# Minibinder mutations against a DjlA N-terminal domain protein

The target was a bacterial co-chaperone DjlA N-terminal domain-containing protein.

Target sequence: MRIRTAIMTLFNVIALADGKVTEDEEKMIFDVLSTQFHISEQNLHSEFEKNLKQIQDNAPEMIKEAVFVLREECSAEEVKDVINLLKDLSLTDNNLDRREMMIIEMLEQLLATS

Starting binder sequence: NKKEELLKKLSFLLDLVAVMIMELGEEALEVAFNIIKKIYKEAKEFISKKEFVDDFLELIKPYVSEKVYKKMKEKLEKYKEQ

Predicted structure:
């Protein structure tokens, strides 16, 4: 549960860099969550929409919580897998946007384990 | 309203930079500073460098230690003069 919400948060942060979550981006996020993390698709759309609204209201706190959950509950290898998935989403239909690159760089710093 | 949408996106990015500085402290300052400069390059048509720097320093002040704040302020005050 907490890992699912954290991953949704990071994906939504990347998607919001362009100001909107596209239907194609939403489908990709749903597919990743269901296939790689075995998360049910029922109610996932409503959770996704709730998460998106919370980020728009208080992004710093949402990102801070997501980073904490992933660092505490995932292995370093699982964290690398999440970062790679975020990069893959950034490269889908569009060229990697400069703002998306900035966000990925920041998330790599926040999620780095030393 | 393209201006307003751009400014919202830039404000969102600045919030993320603030989180990075808050969570990572001094180790993040060089990366944060480089990202702040990139954000200003997108914002420069709408805000002066002085206003941008002053606004960002005010944004981070409640979130970071006094030591981290002073170091970021030193970097940004130098940038403001360029």
């Amino acid at each position: 549960m907490r890992i699912r919400t954290a991953i949704m948060t990071l994906f939504n942060v990347i998607a919001l860099a362009d100001g909107k979550v596209t239907e194609d981006e939403e489908k990709m996020i749903f597919d990743v969550l269901s296939t790689q993390f075995h998360i049910s698709e029922q109610n996932l759309h409503s959770e996704f929409e709730k998460n998106l609204k919370q980020i728009q209201d208080n992004a710093p706190e949402m990102i801070k919580e997501a980073v904490f959950v992933l660092r505490e509950e995932c292995s370093a290898e699982e964290v690398k897998d999440v970062i790679n998935l975020l990069k893959d989403l950034s490269l889908t239909d569009n060229n990697l946007d400069r703002r998306e690159m900035m966000i990925i760089e920041m998330l790599e710093q926040l999620l780095a384990t030393s | 309203n393209k201006k307003e949408e751009l400014l919202k996106k830039l404000s969102f990015l600045l919030d993320l930079v603030a989180v990075m500085i808050m969570e990572l402290g001094e180790e993040a300052l060089e990366v944060a500073f480089n990202i702040i400069k990139k954000i200003y390059k997108e914002a420069k048509e709408f805000i002066s460098k002085k206003e941008f720097v002053d606004d960002f320093l005010e944004l981070i002040k409640p979130y970071v230690s006094e030591k981290v704040y002073k170091k970021m302020k030193e970097k940004l005050e130098k940038y403001k003069e360029q």

All structures, and all judgments of whether binding rose, fell or held steady, were computed rather than measured.

## Glu23→Tyr

The design with Glu23→Tyr, in the binder's first helix, was predicted to bind more weakly than the start, which remained the working design. Glu23 had formed a salt bridge with target Lys64 and rested against Leu110. Tyrosine could not supply that charge, a possible cost, but the variant had no reliable bound model to inspect.

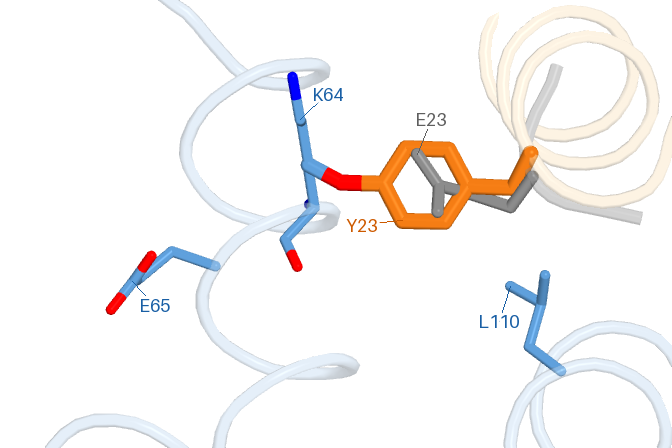
Glu23→Tyr, with the old side chain in gray, the new one in orange, and target Lys64, Glu65 and Leu110 in blue. Here and below, any dashes link polar atoms that lie close in one sampled model; the text counts only contacts that most of the models share.

## Leu6→Arg and Ile35→Val

Pairing Leu6→Arg in the first helix with Ile35→Val in the second was inferior by the score. Leu6 had grazed target Arg99, while Ile35 had met Met102 and Met106. The new binding geometry was uncertain, so repulsion between arginines and thinner hydrophobic cover both remained possible causes.

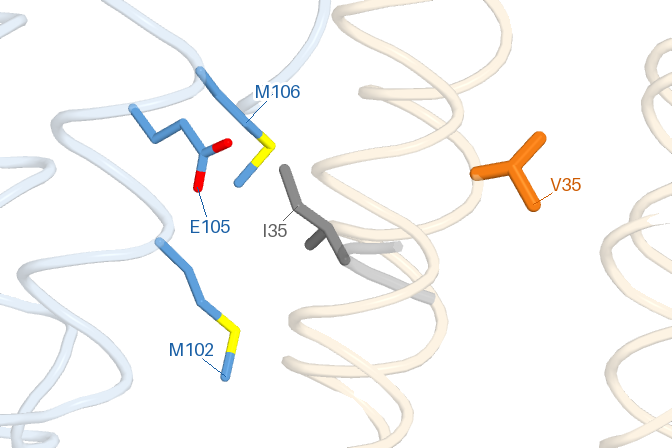
Ile35→Val, superimposed on the earlier design's pose, beside target Met102, Glu105 and Met106.

## Glu23→Arg

With Glu23→Arg, the binder was predicted to bind more weakly, and the mutation was dropped. It replaced the acidic partner of target Lys64 with a positive side chain. Repulsion was plausible, although the complex could not be modelled with confidence.

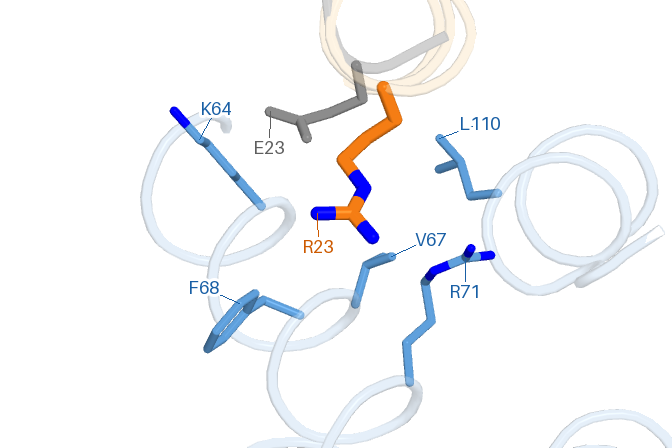
Glu23→Arg among target Lys64, Val67, Phe68, Arg71 and Leu110.

## Phe12→Asn

Phe12→Asn, in the first helix, left the score about level and was not adopted. The ring had lain against target Val13, Leu16, Ile55 and Ala59, whereas asparagine only brushed target Leu16 and Ala17. Elsewhere, binder Leu13 reached target Ala17, binder Glu23 gained a salt bridge to target Arg71, and binder Lys9 lost its packing against target Arg99. Either the ring contributed little overall or the new contacts offset its loss.

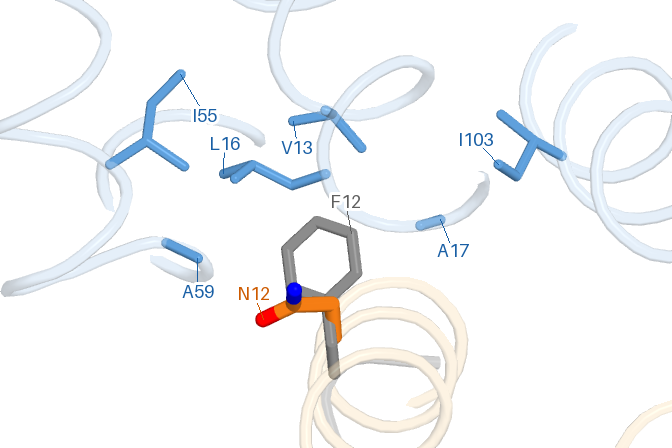
Phe12→Asn facing target Val13, Leu16, Ala17, Ile55 and Ala59.

## Val17→Phe

The first-helix mutation Val17→Phe gave a design inferior by the score. Valine had sat against target Met106, and no dependable placement emerged with phenylalanine. The ring may have been too bulky for a site that suited a compact hydrophobic group.

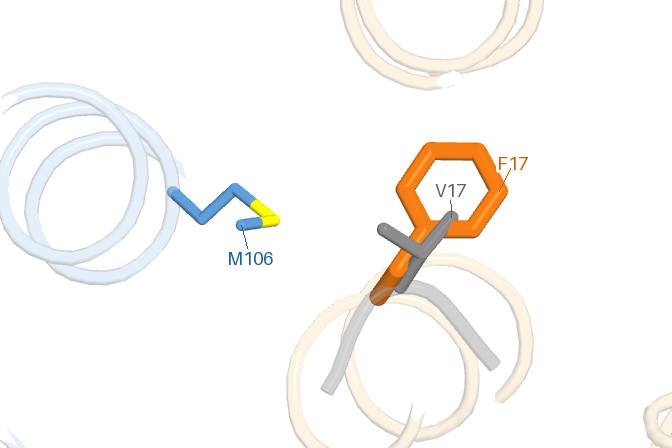
Val17→Phe next to target Met106.

## Leu16→Ala and Val19→Leu

A design combining Leu16→Ala and Val19→Leu, both in the first helix, was predicted to bind more weakly. Binder Leu16 had reached target Ile63, Ile103 and Met106, and Val19 had touched target Pro60. Alanine may have left that hydrophobic site underfilled, but the bound arrangement was unresolved and neither mutation was tested alone.

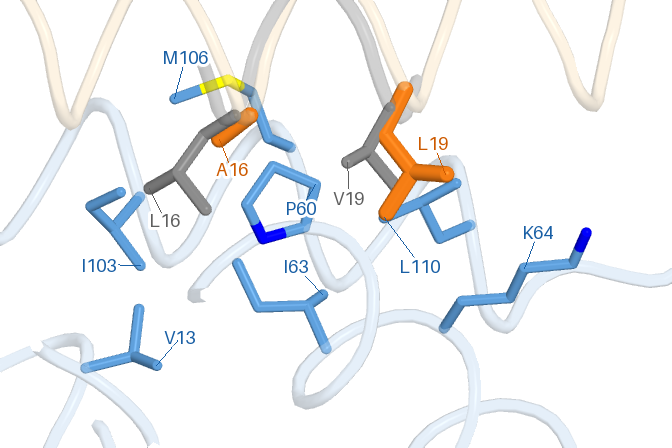
Leu16→Ala and Val19→Leu with target Pro60, Ile63, Ile103, Met106 and their neighbours.

## Phe12→Pro

Phe12→Pro was predicted to bind far more tightly, and this variant became the working design. Proline kept the contact with target Leu16, gave up Val13, Ile55 and Ala59, and added Ala17. Binder Leu10, Leu13 and Leu16 gained contacts with target Arg99, Met102 and Leu107, respectively. Meanwhile, binder Lys9 lost its hydrogen bond to the backbone of target Asp18, and binder Ile35 parted from target Met102.

Because asparagine had brought no gain, removing the aromatic ring seemed an insufficient explanation. Proline is compact, nonpolar and restrictive to the backbone, and it may have helped the surrounding helix settle against the target.

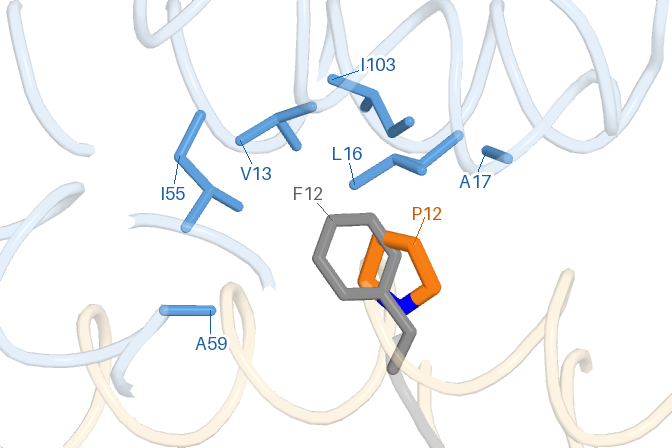
Phe12→Pro beside target Val13, Leu16, Ala17, Ile55 and Ala59.

## Met20→Val and Glu42→Asp

Together, Met20→Val in the first helix and Glu42→Asp in the second were inferior by the score to the Pro12 working design. Valine retained methionine's contacts with target Met106 and Leu110, while the salt bridge from position 42 moved from target Arg99 to Arg98. Both side chains were shorter and perhaps fitted less closely, but such similar contacts did not clearly explain the decline.

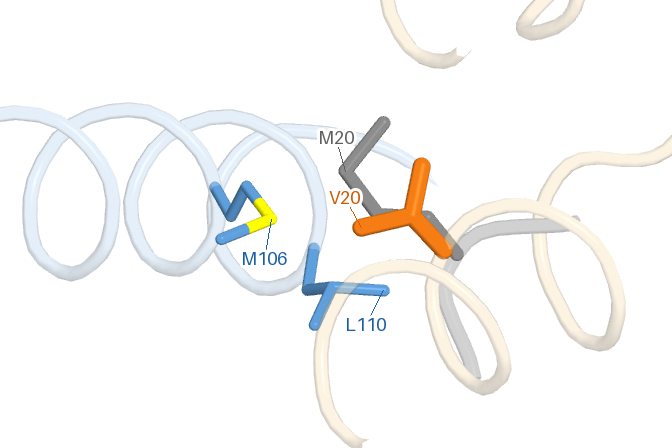
Met20→Val against target Met106 and Leu110.

## Leu13→Trp

Predicted binding was far weaker after Leu13→Trp in the first helix. Leucine had nestled among target Arg99, Met102, Ile103 and Met106. The tryptophan design had no trustworthy bound structure, consistent with a large, rigid ring crowding a closely fitted site.

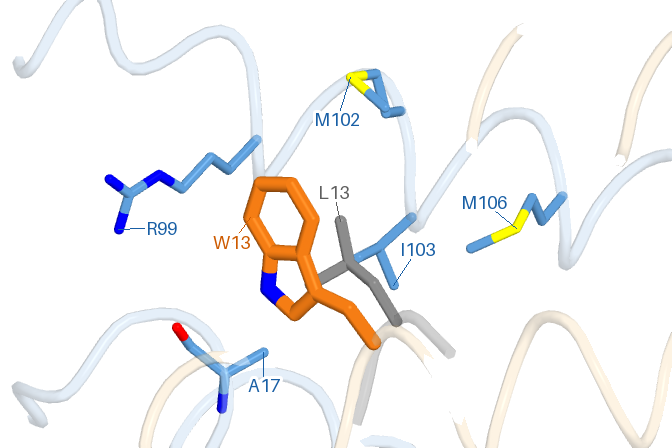
Leu13→Trp amid target Ala17, Arg99, Met102, Ile103 and Met106.

## Leu16→Met

Leu16→Met was superior by the score and joined Pro12 in the working design. Methionine preserved contacts with target Ile63, Ile103, Met106 and Leu107, and exchanged Leu110 for Val13. Its longer, unbranched side chain probably followed this hydrophobic pocket better than leucine had.

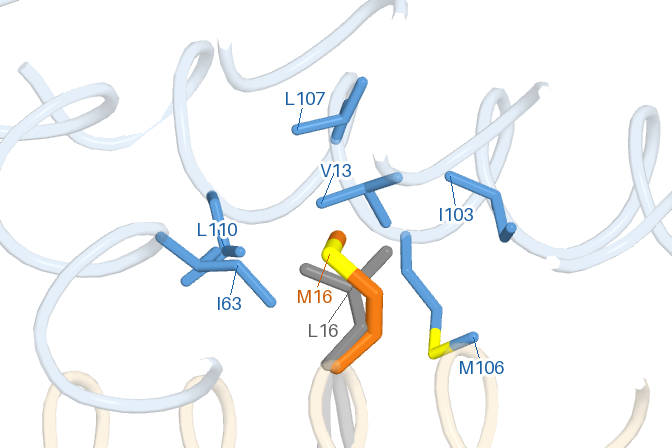
Leu16→Met surrounded by target Val13, Ile63, Ile103, Met106, Leu107 and Leu110.

## Glu23→His and Tyr63→Trp

The design carrying Glu23→His and the third-helix mutation Tyr63→Trp was predicted to bind far more weakly. In the working design, Glu23 touched target Lys64 and Leu110, now without a salt bridge; histidine kept Leu110 but traded Lys64 for Arg71. Tryptophan retained target Pro60 while losing tyrosine's contact with Glu61 and hydrogen bond to Asn58. Binder Lys38 gained a contact with target Met102. Either mutation could have caused the decline, and neither was kept.

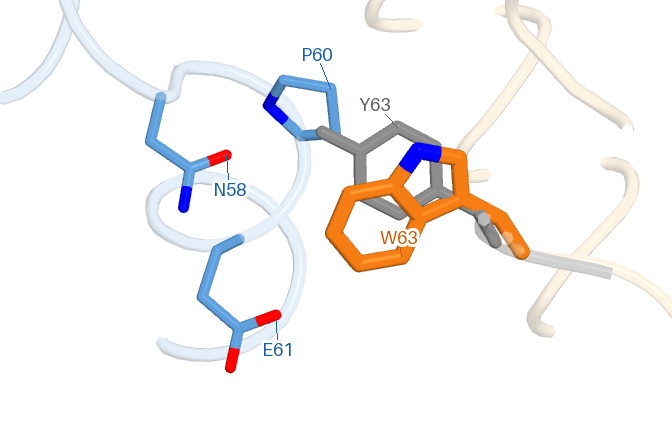
Tyr63→Trp near target Asn58, Pro60 and Glu61.

## Pro12→Phe and Glu42→Lys

Combining the reversion Pro12→Phe with Glu42→Lys was far inferior by the score. Proline had met target Leu16 and Ala17, and Glu42 had formed salt bridges with target Arg98 and Arg99. The variant could not be positioned reliably. Undoing the proline probably hurt, and a lysine facing those arginines may have added repulsion.

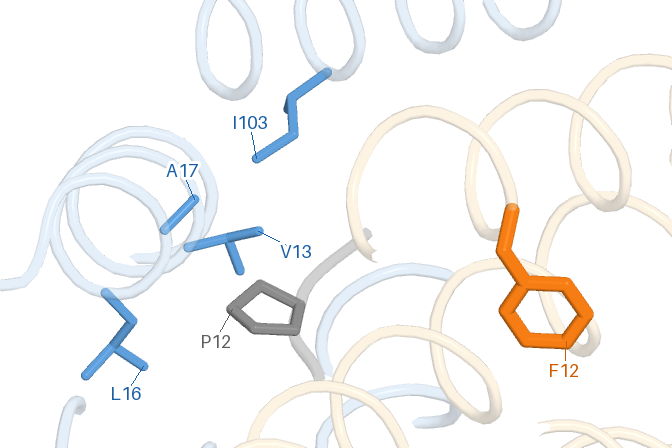
Pro12→Phe, overlaid on the earlier design's pose, with target Val13, Leu16, Ala17 and Ile103.

## Met20→Lys and Leu24→Glu

With Met20→Lys and Leu24→Glu, late in the first helix, the binder was predicted to bind far more weakly. Lys20 kept target Leu110 but lost Met106, and Glu24 made no lasting contact where leucine had touched Leu110. The binder shifted, and its Lys9 drew away from target Ala17, Gly19 and Arg99. The hydrophobic patch apparently suited this pair of charges poorly.

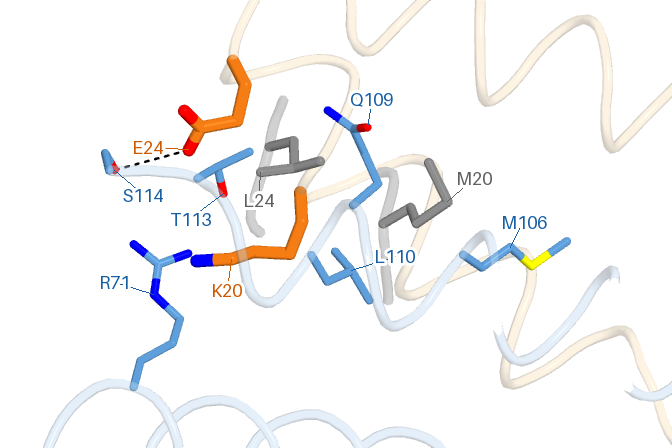
Met20→Lys and Leu24→Glu opposite target Arg71, Met106, Gln109 and Leu110.

## Pro12→Phe and Leu24→Ser

By the score, Pro12→Phe with Leu24→Ser was far inferior. Phenylalanine added target Val13 and Ala59 to proline's contacts, while serine only skimmed target Gln109 and Leu110, where leucine had rested on the latter. Binder Val31, Ile35 and Lys38 gained contacts around target Met102 and Glu105, but binder Leu13, Asp15 and Val19 lost target Met102, Ala59 and Leu110, respectively. A poorer seating of the first helix may have outweighed the gains, with either mutation contributing.

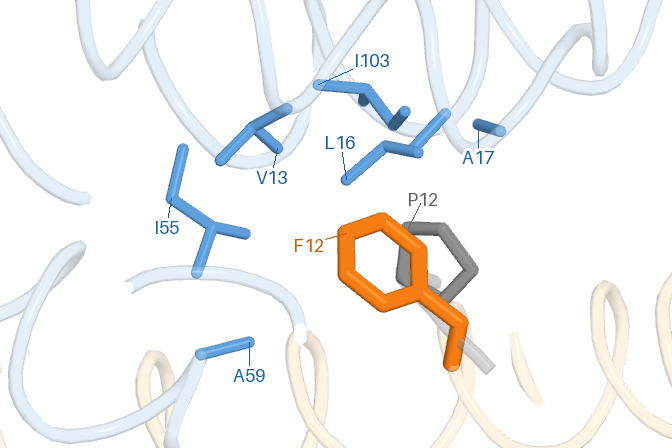
Pro12→Phe alongside target Val13, Leu16, Ala17, Ile55 and Ala59.

## Glu23→Met and Ile35→Phe

The design with Glu23→Met and Ile35→Phe was predicted to bind more tightly, and both mutations entered the working design. Met23 kept target Lys64 and Leu110 and added Val67. Phe35 spread across target Met102, Glu105 and Met106, where isoleucine had reached only Met106. Binder Val19 also gained target Lys64, and binder Lys38 gained target Met102.

Broader nonpolar coverage was the likely benefit, although neither mutation could be credited separately. Flexible, uncharged methionine may have fitted beside target Val67 in a way that tyrosine, arginine and histidine had not.

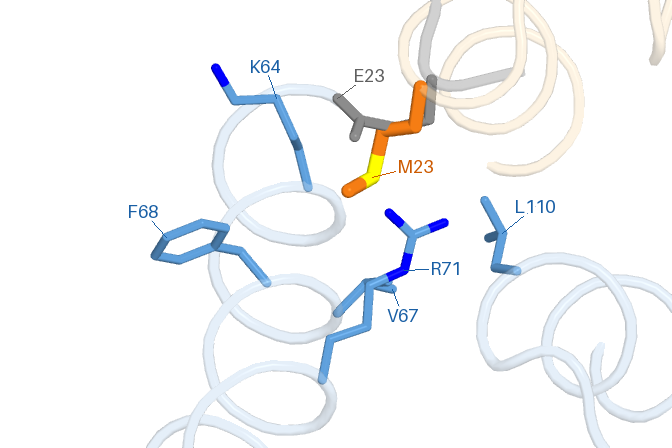
Glu23→Met with target Lys64, Val67, Phe68, Arg71 and Leu110.

## Val17→Phe alongside Met23 and Phe35

On the updated working design, Val17→Phe was far inferior by the score. Despite its size, phenylalanine made only glancing contact with valine's partner, target Met106. Binder Lys9, Leu10 and Ile39 also lost target Gly19, Arg99 and Met102, respectively. These scattered losses suggested that the ring disturbed the wider fit, in keeping with its earlier result.

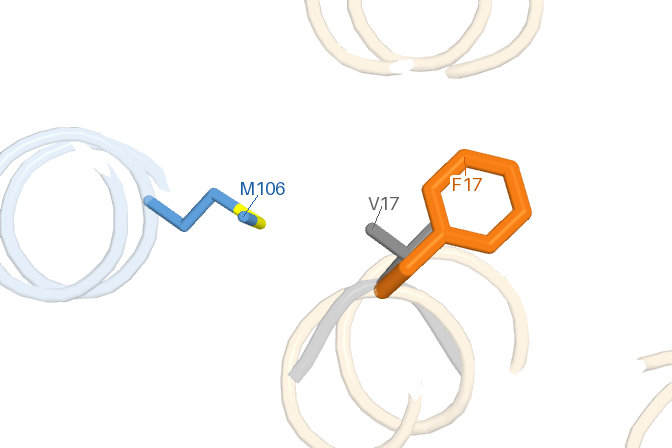
Val17→Phe beside target Met106.

## Leu13→Lys

The Leu13→Lys design was predicted to bind far more weakly. It put a positive charge where leucine had met target Arg99, Met102, Ile103 and Met106, and yielded no convincing complex. Burying a charge near an arginine was probably costly. Taken with tryptophan, this implied that the site was selective for both size and nonpolar character.

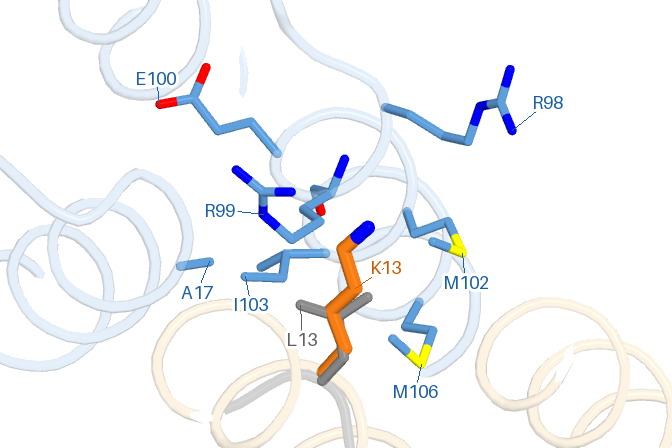
Leu13→Lys, placed on the earlier design's pose, among target Arg99, Met102, Ile103 and Met106.

## Tyr63→Lys

Predicted binding was essentially unchanged by Tyr63→Lys, and the working design kept tyrosine. Lysine stayed against target Pro60 but lost the Glu61 contact and the hydrogen bond to Asn58. Those interactions therefore seemed dispensable, so the earlier decline with His23 and Trp63 more likely arose from the histidine or from tryptophan's bulk.

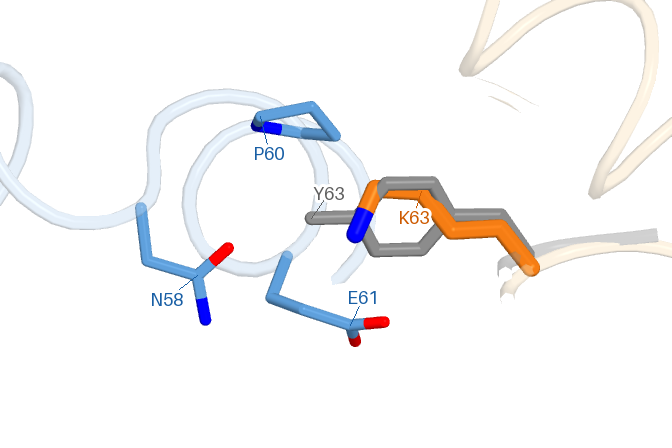
Tyr63→Lys facing target Asn58, Pro60 and Glu61.

## Val19→Leu and Met22→Lys

The first-helix pair Val19→Leu and Met22→Lys was far inferior by the score and was discarded. Leu19 kept target Ile63, Lys64 and Leu110 but lost Pro60. Met22 had leaned on target Lys64, and its replacement brought a like charge close to that lysine. Binder Pro12 also lost target Leu16 and Ala17, and binder Asp15 lost target Ala59. Repulsion, extra bulk or both may have lifted this side of the helix.

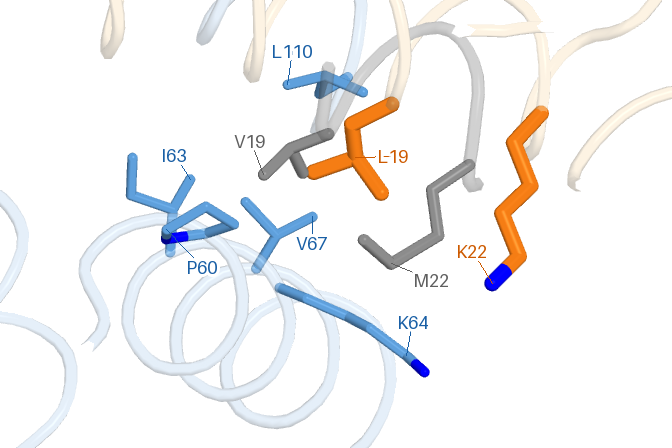
Val19→Leu and Met22→Lys near target Pro60, Ile63, Lys64, Val67 and Leu110.

## Phe12→Pro, Leu16→Met, Glu23→Met and Ile35→Phe

The best design overall carried these four mutations. It was predicted to bind far more tightly than the start, and its interface was modelled with confidence.

Final binder sequence: NKKEELLKKLSPLLDMVAVMIMMLGEEALEVAFNFIKKIYKEAKEFISKKEFVDDFLELIKPYVSEKVYKKMKEKLEKYKEQ

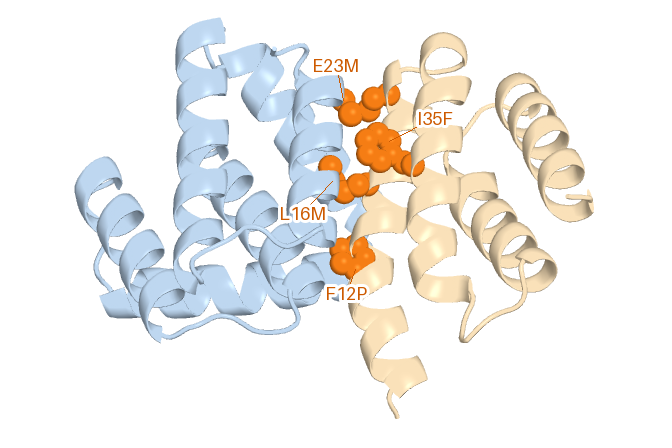
The whole final complex, with the target in pale blue, the binder in pale orange and the side chains changed from the start as orange spheres.

## What the predictions favored

The predictions favored a largely hydrophobic first helix laid across target Ile63, Ile103, Met106 and Leu110. At its centre, binder position 13 suited leucine, position 16 did better with flexible methionine than with leucine, and position 17 suited compact valine. Proline at 12, beside target Leu16 and Ala17, gave the only large gain, even though phenylalanine touched more of the target. Binder Val19, Met20, Met22 and Leu24 extended the nonpolar face. Every design that altered them was inferior by the score, though each was changed only as part of a pair.

Around that core, methionine at binder position 23 and phenylalanine at 35 were favored together, reaching target Val67 and Met102, respectively. Binder Glu42 supplied a negative partner for target Arg99, although its contribution was never isolated. Binder position 63 accepted lysine about as well as tyrosine.

The clearest things to avoid in the binder were tryptophan or lysine at 13, phenylalanine at 17, and tyrosine or arginine at 23, all tested singly. Paired mutations argued more tentatively against alanine at 16, leucine at 19, shorter or polar side chains at 20 and 24, and positive charges facing target Lys64, Arg98 or Arg99.